An antibody Fv against a RelE/ParE family toxin

The target was a type II toxin-antitoxin system RelE/ParE family toxin from Myxococcota: MKRARIRLTVDAARQARDAAAWWIENRPAAPSLFREELAALLNLLRTAPEVGAPHAHRRIKGVRRAPLPTSRYLVYYMYDPSAGEVLVLAVWSALRGRPPRLSLK

The starting Fv had these heavy-chain and light-chain variable domains: VH: EVQLVQSGAEVKKPGSSVKVSCKASGGLFFLYVFSWVRQAPGQGLEWMGGIDLFLETANYAQKFQGRVTITADESTSTAYMELSSLRSEDTAVYYCARGSLEDLWSFASWGQGTLVTVSS VL: NFMLTQPHSVSESPGKTVTISCTRSSGSIGLYGVYWYQQRPGSAPTTVIYRNNKRASGVPDRFSGSIDSSSNSASLTISGLKTEDEADYYCQSDDFRKGYAVFGGGTKLTVL

Modelled complex:
């Protein structure tokens, strides 16, 4: 079975890193929870990249969104089937009052 | 399941450096911590340091601070450990190990070990 | 940093039970957790117990782990000892906030 390659934009990687560091510092009873949930979603996207809900975006077509179940982050991504690649665009707390700005870089 | 395959044995002279590689197969390489653990003949296990690729941080045991450098290449899923200013007491088997996502600084998987011999 | 203290050696007869202790010098052993590794001569270590009391895949149920918060220690218990259990055993713990790991000195188990 072929698996899609996972790549993160610079912004998504920074957001994910910040979230992981925050969990280590502020949730010592479950310091790796965010990283565990992100890994589970990314592994799912490697074989089922279209599982995320379509998310309309004015400038970027084909955006999908999937939630992390307990950490309450949303993962914004797109899937290019011809390239076999999932590109993560943002890792964004569902608790914020506004959606993230998305960039392909 | 992850496999950790290390580079082969090396014989080195005192004062030189050695760089040992550890190629990981399976899983998402960048989400884990990779550690290096050594064992001198007849001695116990000694943690040298590790790299958290996700947080982009490397940490070293105080004993090795200044002599050890741990790096990784995401494109080849390979971690590296370089030990400089080698002495005869650095003769040891060097293991790479990977933590789990739940216990990042544990050693859920181990490489086969690399013997480094430092002799004149 | 902290230290983990293990006995240098333990011995017991086949069929009997042995317990190997591991004491953490600072920081709650229950928060940071303890891991146990078995190493037979000439081989890489393998995981026996992770997260205090959970057996790694393929490890017989006669191996068990426990924590004693009052003494800040962990124990590896091996019941029904077999000659194949003769090995070195290491405990390990961490400080996940600072990002480092520490091994105990190791315990040689002899099955007489």
């Amino acid at each position: 079975m072929k698996r899609a390659r996972i790549r993160l934009t610079v912004d998504a990687a920074r957001q994910a890193r910040d979230a992981a560091a925050w969990w280590i510092e502020n949730r010592p009873a479950a310091p790796s929870l965010f990283r565990e949930e992100l890994a589970a979603l990314l592994n799912l996207l490697r074989t089922a990249p279209e599982v995320g809900a379509p998310h309309a975006h004015r400038r970027i077509k084909g955006v999908r969104r999937a939630p992390l179940p307990t950490s309450r982050y949303l993962v914004y991504y797109m899937y290019d089937p011809s390239a076999g690649e999932v590109l993560v665009l943002a890792v964004w707390s569902a608790l914020r009052g506004r959606p993230p700005r998305l960039s392909l870089k | 399941e992850v496999q950790l395959v290390q580079s082969g044995a090396e014989v080195k002279k005192p004062g030189s450096s050695v760089k040992v590689s550890c190629k990981a197969s399976g899983g998402l390489f960048f989400l884990y911590v990779f550690s290096w653990v050594r064992q001198a003949p007849g001695q116990g296990l000694e943690w040298m340091g590790g790299i958290d690729l996700f947080l982009e941080t490397a940490n070293y045991a105080q004993k090795f601070q200044g002599r050890v450098t741990i790096t990784a290449d995401e494109s080849t899923s390979t971690a590296y450990m370089e030990l400089s200013s080698l002495r005869s007491e650095d003769t040891a088997v060097y293991y790479c190990a990977r933590g789990s996502l739940e216990d990042l600084w544990s050693f859920a998987s181990w490489g086969q070990g690399t013997l480094v011999t430092v002799s004149s | 940093n902290f230290m983990l203290t293990q006995p240098h050696s333990v011995s017991e007869s086949p069929g009997k039970t042995v317990t190997i202790s591991c004491t953490r010098s600072s920081g709650s052993i229950g928060l940071y957790g303890v891991y146990w590794y078995q190493q037979r001569p000439g081989s890489a270590p393998t995981t026996v117990i992770y997260r205090n009391n959970k057996r790694a895949s393929g490890v017989p149920d006669r191996f068990s782990g426990s924590i004693d918060s009052s003494s800040n220690s962990a124990s590896l218990t091996i019941s029904g000892l077999k000659t194949e259990d003769e090995a070195d055993y290491y405990c390990q713990s961490d400080d996940f906030r600072k990002g480092y790991a520490v091994f105990g000195g190791g315990t040689k188990l002899t099955v007489l």

The site lay mainly on two helical stretches of the target, Ala16 to Glu25 and Ser32 to Arg46, with Pro28 and Pro31 in the loop between them and Ile6 and Leu8 on a strand. It mixed alanines and larger hydrophobic residues with charged ones, including Arg17, Arg35 and Glu36. Numbering runs sequentially along each chain and follows no antibody scheme. All structures and binding outcomes here were computed, and none was measured. Each variant was made from the best design so far, called the reference, and compared with it.

1. Heavy-chain Leu28→Ile changed a CDR-H1 residue that lay against target Leu42 and Arg46. The change was predicted to impair binding and was dropped. Isoleucine still reached Leu42 but no longer Arg46, and that lost packing may have been the cost in this model.

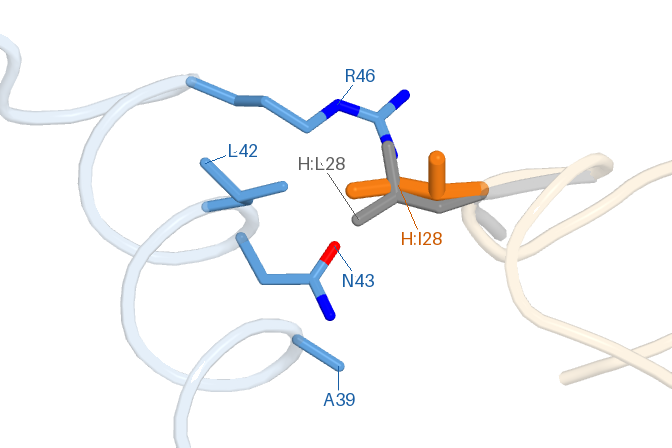
Heavy-chain Leu28→Ile near target Leu42 and Arg46, with the old side chain gray, the new one orange and target residues blue. Only one of the repeated predictions is pictured each time, with dashes for its possible hydrogen bonds; some don't hold up in repeat predictions, and the text doesn't count them.

2. Heavy-chain Phe30→Met replaced the ring resting on target Leu8. Computed binding went down sharply, and the starting design remained the reference. The variant could not be placed reliably on the target. A rigid ring may suit this patch of strand better than a flexible chain.

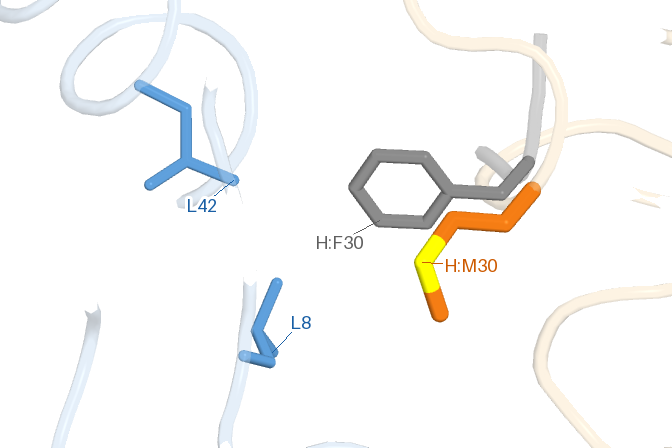
Heavy-chain Phe30→Met beside target Leu8 and Leu42.

3. Heavy-chain Leu31→Asp altered a residue that touched target Ala39 and made a backbone hydrogen bond to Arg35. This variant came out behind in the prediction. The Fv docked differently, with a backbone hydrogen bond between the aspartate and target Arg58. A charge was probably unwelcome where leucine had covered an alanine methyl group.

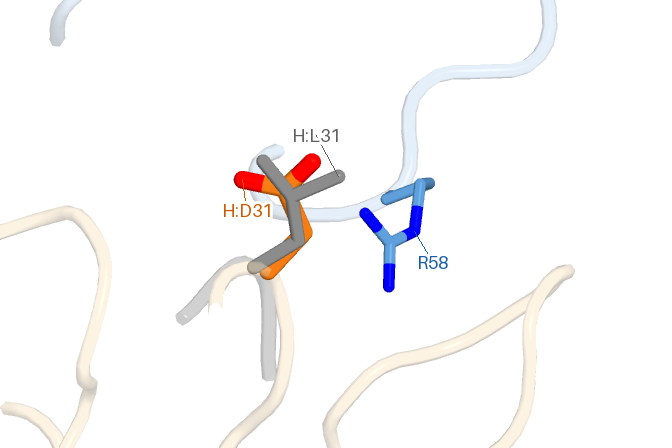
Heavy-chain Leu31→Asp near target Arg58, with the earlier binder superposed on the new pose.

4. Heavy-chain Leu104→Pro changed a CDR-H3 residue that leaned on target Arg35. Computed binding was essentially level, and leucine stayed. Proline kept that contact, while heavy-chain Phe30 picked up target Leu42 and light-chain Arg97 lost its packing with target Pro28. Either nonpolar side chain seemed able to cover the arginine.

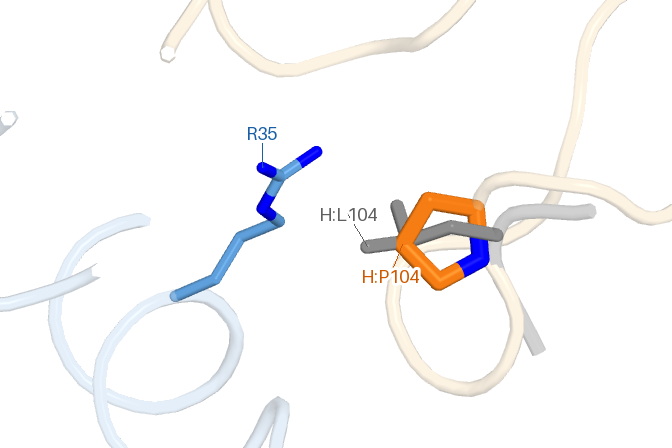
Heavy-chain Leu104→Pro next to target Arg35.

5. Heavy-chain Leu31→Trp + Phe54→Asp changed two hydrophobic residues. The leucine had engaged target Arg35 and Ala39, and the CDR-H2 phenylalanine had sat among target Ala16, Ala20, Phe34, Arg35 and Leu38. The variant was predicted to bind more weakly and was set aside. In its altered pose, the tryptophan met target Arg58 through packing and a backbone hydrogen bond, and the aspartate formed a salt bridge with target Arg59. A carboxylate would be a poor match for the largely nonpolar patch between the helices, though either change could have driven the shift.

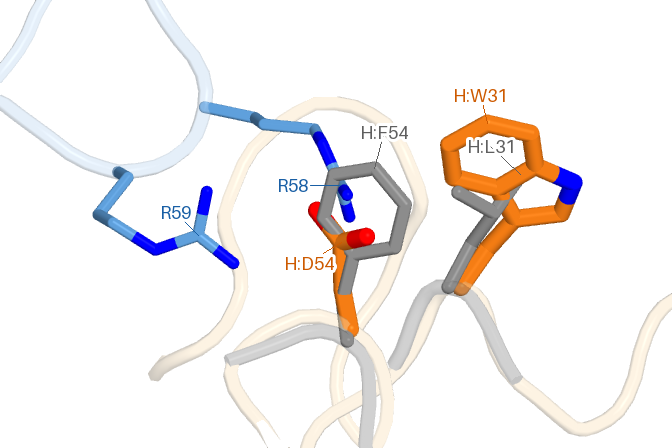
Heavy-chain Leu31→Trp + Phe54→Asp near target Arg58 and Arg59, with the earlier binder superposed on the new pose.

6. Heavy-chain Leu101→Trp enlarged a CDR-H3 residue that contacted target Arg35 and Ala39 and made a backbone hydrogen bond to Ser32. It was predicted to diminish binding greatly. No dependable complex emerged, so crowding by the indole against the helix was only a possible explanation.

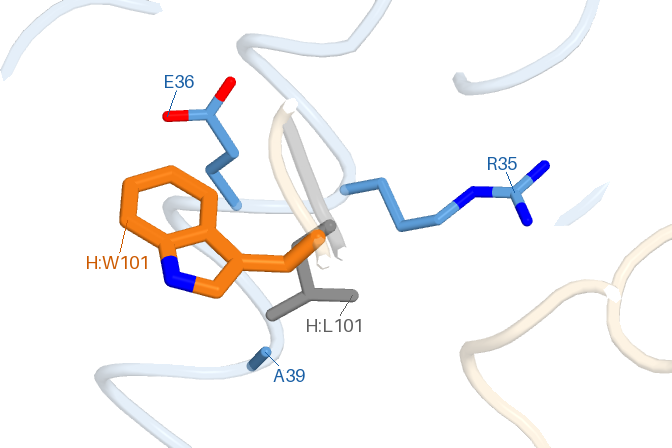
Heavy-chain Leu101→Trp overlaid on the reference pose, with target Arg35, Glu36 and Ala39.

7. Heavy-chain Asp52→Gln replaced the CDR-H2 carboxylate that formed a salt bridge with target Arg35. The variant came out far behind in the prediction, with its position on the target uncertain. Glutamine is longer and neutral, which suggested that the interface depended on a well-placed negative charge opposite this arginine.

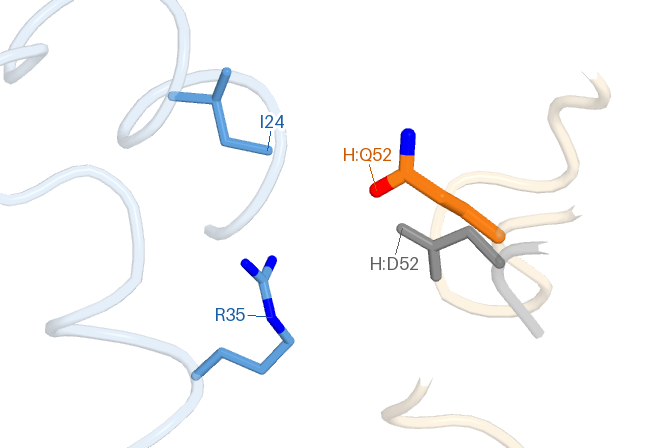
Heavy-chain Asp52→Gln with target Ile24 and Arg35.

8. Heavy-chain Leu101→Ser put a small polar residue at the position facing target Ser32, Arg35 and Ala39. Computed binding went down steeply, leaving the starting design as the reference. The model was too uncertain to read contacts from. With both serine and tryptophan disfavored, a medium-sized hydrophobic side chain looked like the best fit.

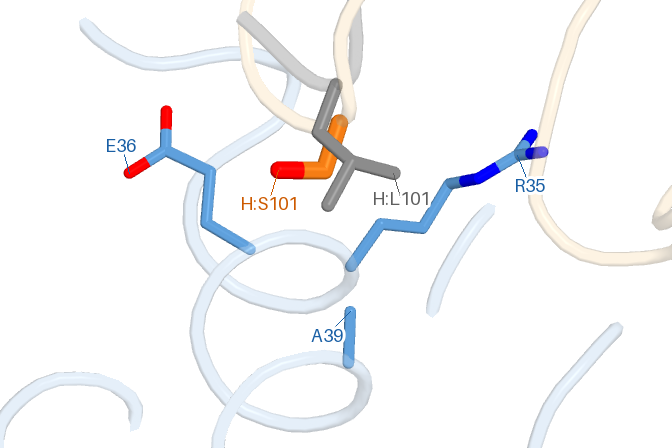
Heavy-chain Leu101→Ser facing target Arg35, Glu36 and Ala39.

9. Heavy-chain Leu28→Ile + Glu102→Ser changed the leucine on target Leu42 and Arg46, along with a CDR-H3 glutamate pressed against target Glu36. The pair was predicted to improve binding, and this variant became the reference. Isoleucine now touched target Leu42, Asn43 and Arg46, and serine made a backbone hydrogen bond to target Ser32. Relief of repulsion between the two carboxylates was a plausible reason, although this variant alone could not separate the changes.

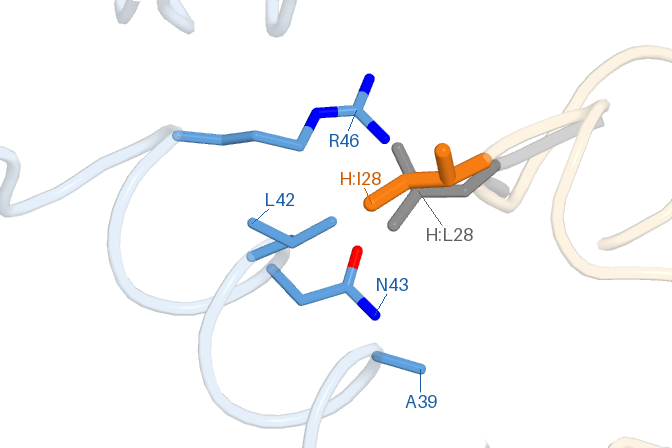
Heavy-chain Leu28→Ile with target Ala39, Leu42, Asn43 and Arg46.

10. Light-chain Arg97→Asn shortened a CDR-L3 residue that lay against target Pro28. The variant was predicted to bind much more weakly, so arginine was retained. Asparagine found no consistent partner, and light-chain Leu31 also lost its contact with target Pro28. The long arginine may have helped seat the light chain on this loop, though its charge could also have mattered.

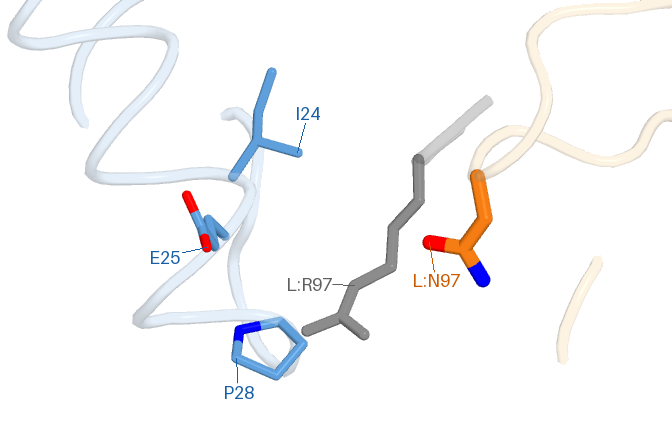
Light-chain Arg97→Asn near target Ile24, Glu25 and Pro28.

11. Heavy-chain Ile28→Leu restored the original residue where isoleucine touched target Leu42, Asn43 and Arg46. Predicted binding hardly moved, and the reference kept isoleucine. Leucine reached the same residues. Because this variant differed from the start only by heavy-chain Glu102→Ser, it pointed to that change as the source of the gain in variant 9. It also suggested that isoleucine's penalty in variant 1 depended on context.

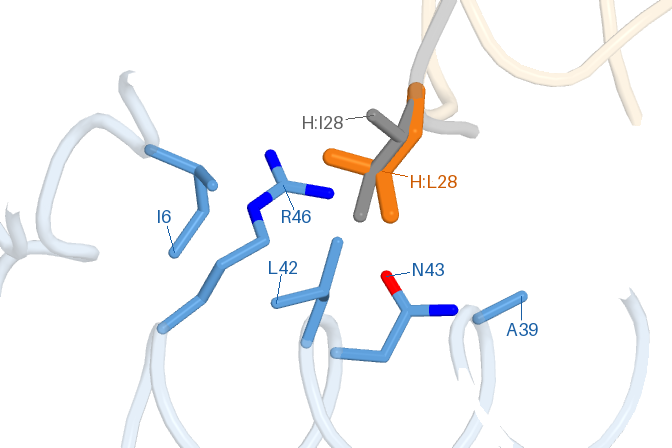
Heavy-chain Ile28→Leu beside target Leu42, Asn43 and Arg46.

12. Heavy-chain Leu31→Asn + Glu56→Trp replaced the leucine at target Arg35 and Ala39 and a glutamate that lay along target Arg17 in a salt bridge. Together they were predicted to impair binding severely, and neither was kept. There was no trustworthy pose to inspect. Losing the nonpolar contact, the charge pair or both could have been responsible.

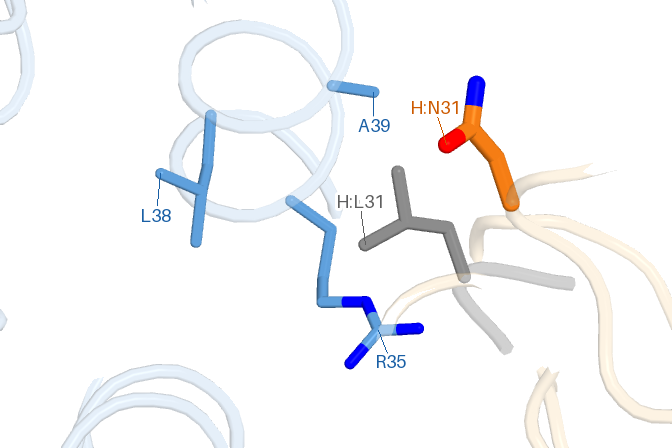
Heavy-chain Leu31→Asn with target Arg35, Leu38 and Ala39.

13. Heavy-chain Phe54→Arg + Leu104→Phe changed the ring lodged between the target helices and the leucine on target Arg35. Computed binding went far down, and the reference stood. The docking was unresolved. An arginine close to target Arg17 and Arg35 would probably be repelled, but the added bulk at heavy-chain position 104 could not be excluded as a cause.

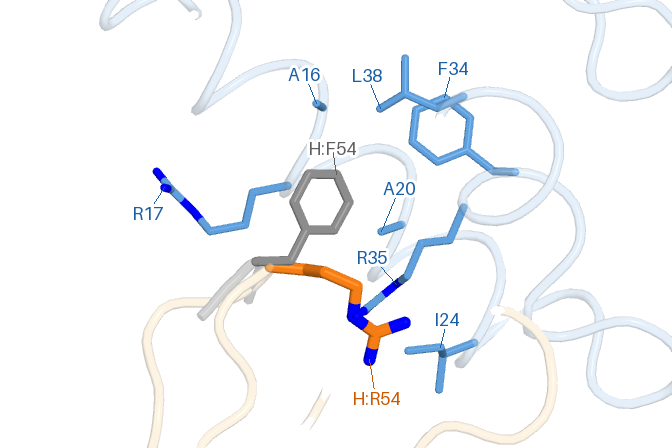
Heavy-chain Phe54→Arg overlaid on the reference pose, among target Ala16, Arg17, Ala20, Phe34, Arg35 and Leu38.

14. Heavy-chain Leu55→Met changed a CDR-H2 residue lying across target Arg17, Ala20 and Ala21. It was predicted to boost binding and was carried into the new reference. Methionine kept the contacts with Arg17 and Ala21 only. Heavy-chain Phe54 also lost target Phe34, and heavy-chain Leu101 lost its hydrogen bond to target Ser32 and its packing with Arg35. An unbranched chain may have settled more easily on the helix, but the contacts did not explain the gain.

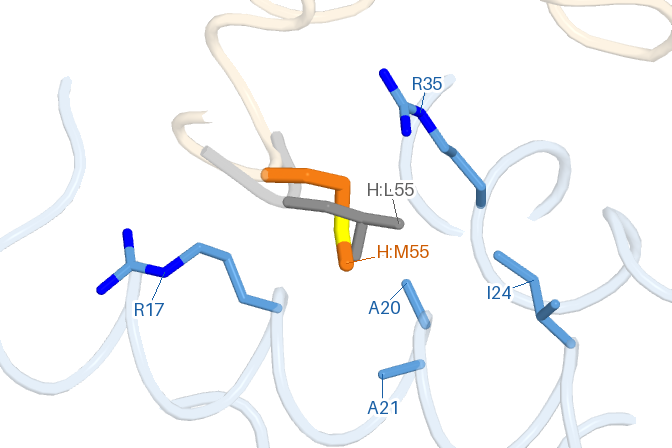
Heavy-chain Leu55→Met near target Arg17, Ala20 and Ala21.

15. Heavy-chain Leu101→Trp + Leu104→Ile changed the leucines that now rested on target Ala39 and Arg35, respectively. The variant came out behind in the prediction and was dropped. Tryptophan covered target Ala39 and Ala40, and isoleucine held on to Arg35. Heavy-chain Ile28 reached target Ile6 and light-chain Arg51 formed a salt bridge with target Glu36, while light-chain Leu31 left target Pro28. The indole could evidently be accommodated here, perhaps at some cost to the fit elsewhere, but neither change was tested alone on this reference.

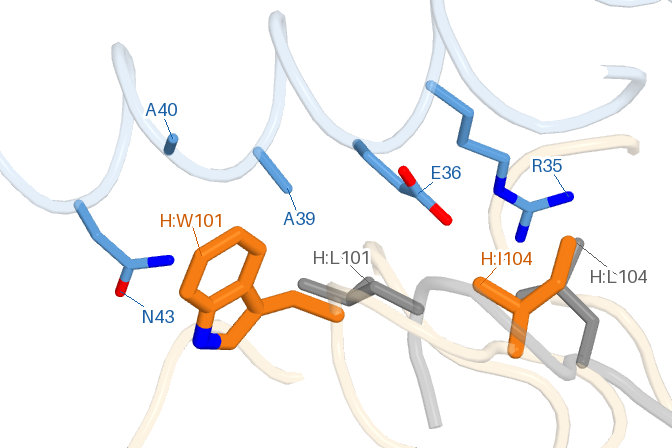
Heavy-chain Leu101→Trp + Leu104→Ile with target Arg35, Glu36, Ala39 and Ala40.

16. Heavy-chain Phe30→Met + light-chain Arg97→Lys replaced the ring on target Leu8 and an arginine that by now only grazed target Ile24, Glu25 and Pro28. The combination was predicted to diminish binding and was not adopted. Methionine still met Leu8, lysine brushed Ile24 and Pro28, and heavy-chain Glu56 lost its packing against target Arg17. A cost from removing the ring would agree with variant 2, though the lysine may have contributed.

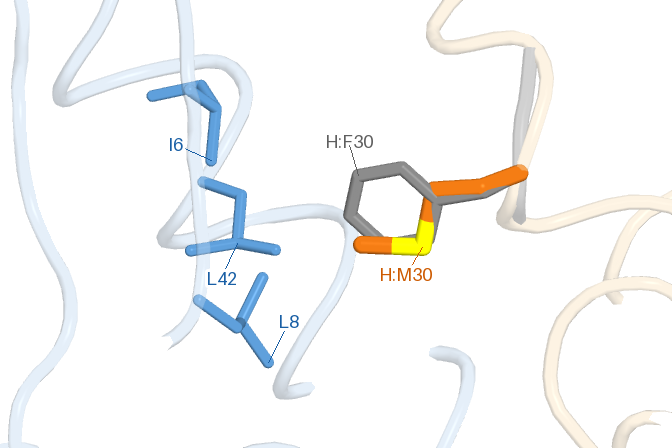
Heavy-chain Phe30→Met beside target Ile6, Leu8 and Leu42.

17. Heavy-chain Tyr32→Phe + Val33→Ile changed two CDR-H1 residues in only glancing contact with target Arg35. Computed binding stayed about the same, and the reference was kept. Both new side chains remained peripheral, which probably explained the tolerance. Elsewhere, heavy-chain Ile28 and Leu101 gained contacts with target Ile6 and Asn43, respectively, while heavy-chain Glu56 and Ser102 lost packing with target Arg17 and Glu36. Heavy-chain Asp103 also came close to the like charge of target Glu36.

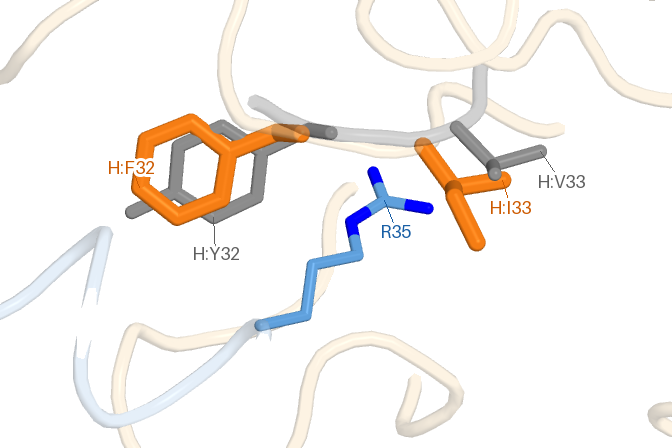
Heavy-chain Tyr32→Phe + Val33→Ile next to target Arg35.

The best design overall was variant 14, carrying heavy-chain Leu28→Ile + Leu55→Met + Glu102→Ser. It was predicted to bind much more tightly than the starting Fv, and its interface was modelled with confidence.

Its sequence was: VH: EVQLVQSGAEVKKPGSSVKVSCKASGGIFFLYVFSWVRQAPGQGLEWMGGIDLFMETANYAQKFQGRVTITADESTSTAYMELSSLRSEDTAVYYCARGSLSDLWSFASWGQGTLVTVSS VL: NFMLTQPHSVSESPGKTVTISCTRSSGSIGLYGVYWYQQRPGSAPTTVIYRNNKRASGVPDRFSGSIDSSSNSASLTISGLKTEDEADYYCQSDDFRKGYAVFGGGTKLTVL

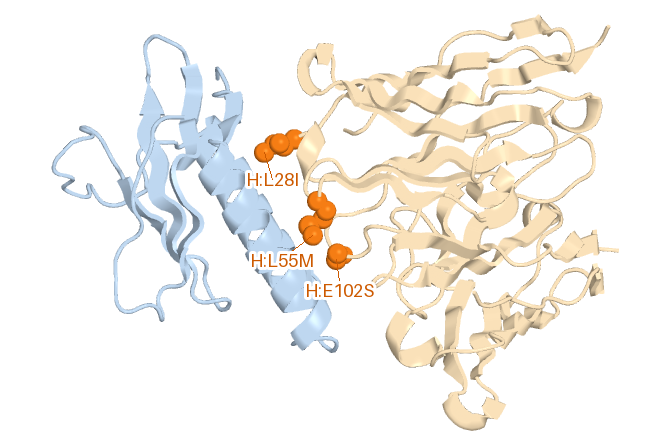
The whole final complex, with the target pale blue, the binder pale orange and the side chains that differ from the start as orange spheres.

The predictions favored a binder built around target Arg35, with heavy-chain Asp52 supplying the counter-charge, heavy-chain Leu31 a backbone hydrogen bond, and heavy-chain Phe54 an aromatic ring between the helices. At target Arg17 they preferred methionine to leucine at heavy-chain position 55, beside the salt bridge from heavy-chain Glu56. They also favored heavy-chain Phe30 on target Leu8, the medium-sized heavy-chain Leu101 on target Ala39, and arginine over asparagine at light-chain position 97 near target Pro28. Opposite target Glu36, a small neutral serine suited heavy-chain position 102. The case for heavy-chain Phe54 and Glu56 rested on their contacts and on paired changes only.

There was some latitude in the heavy chain: position 104 accepted proline, positions 32 and 33 took conservative replacements, and position 28 took leucine or isoleucine once Ser102 was present. The predictions argued against placing an acid beside target Glu36, removing the acidic partner of target Arg35, putting charged or polar groups in place of the main hydrophobic contacts, and making heavy-chain position 101 much larger or smaller than leucine.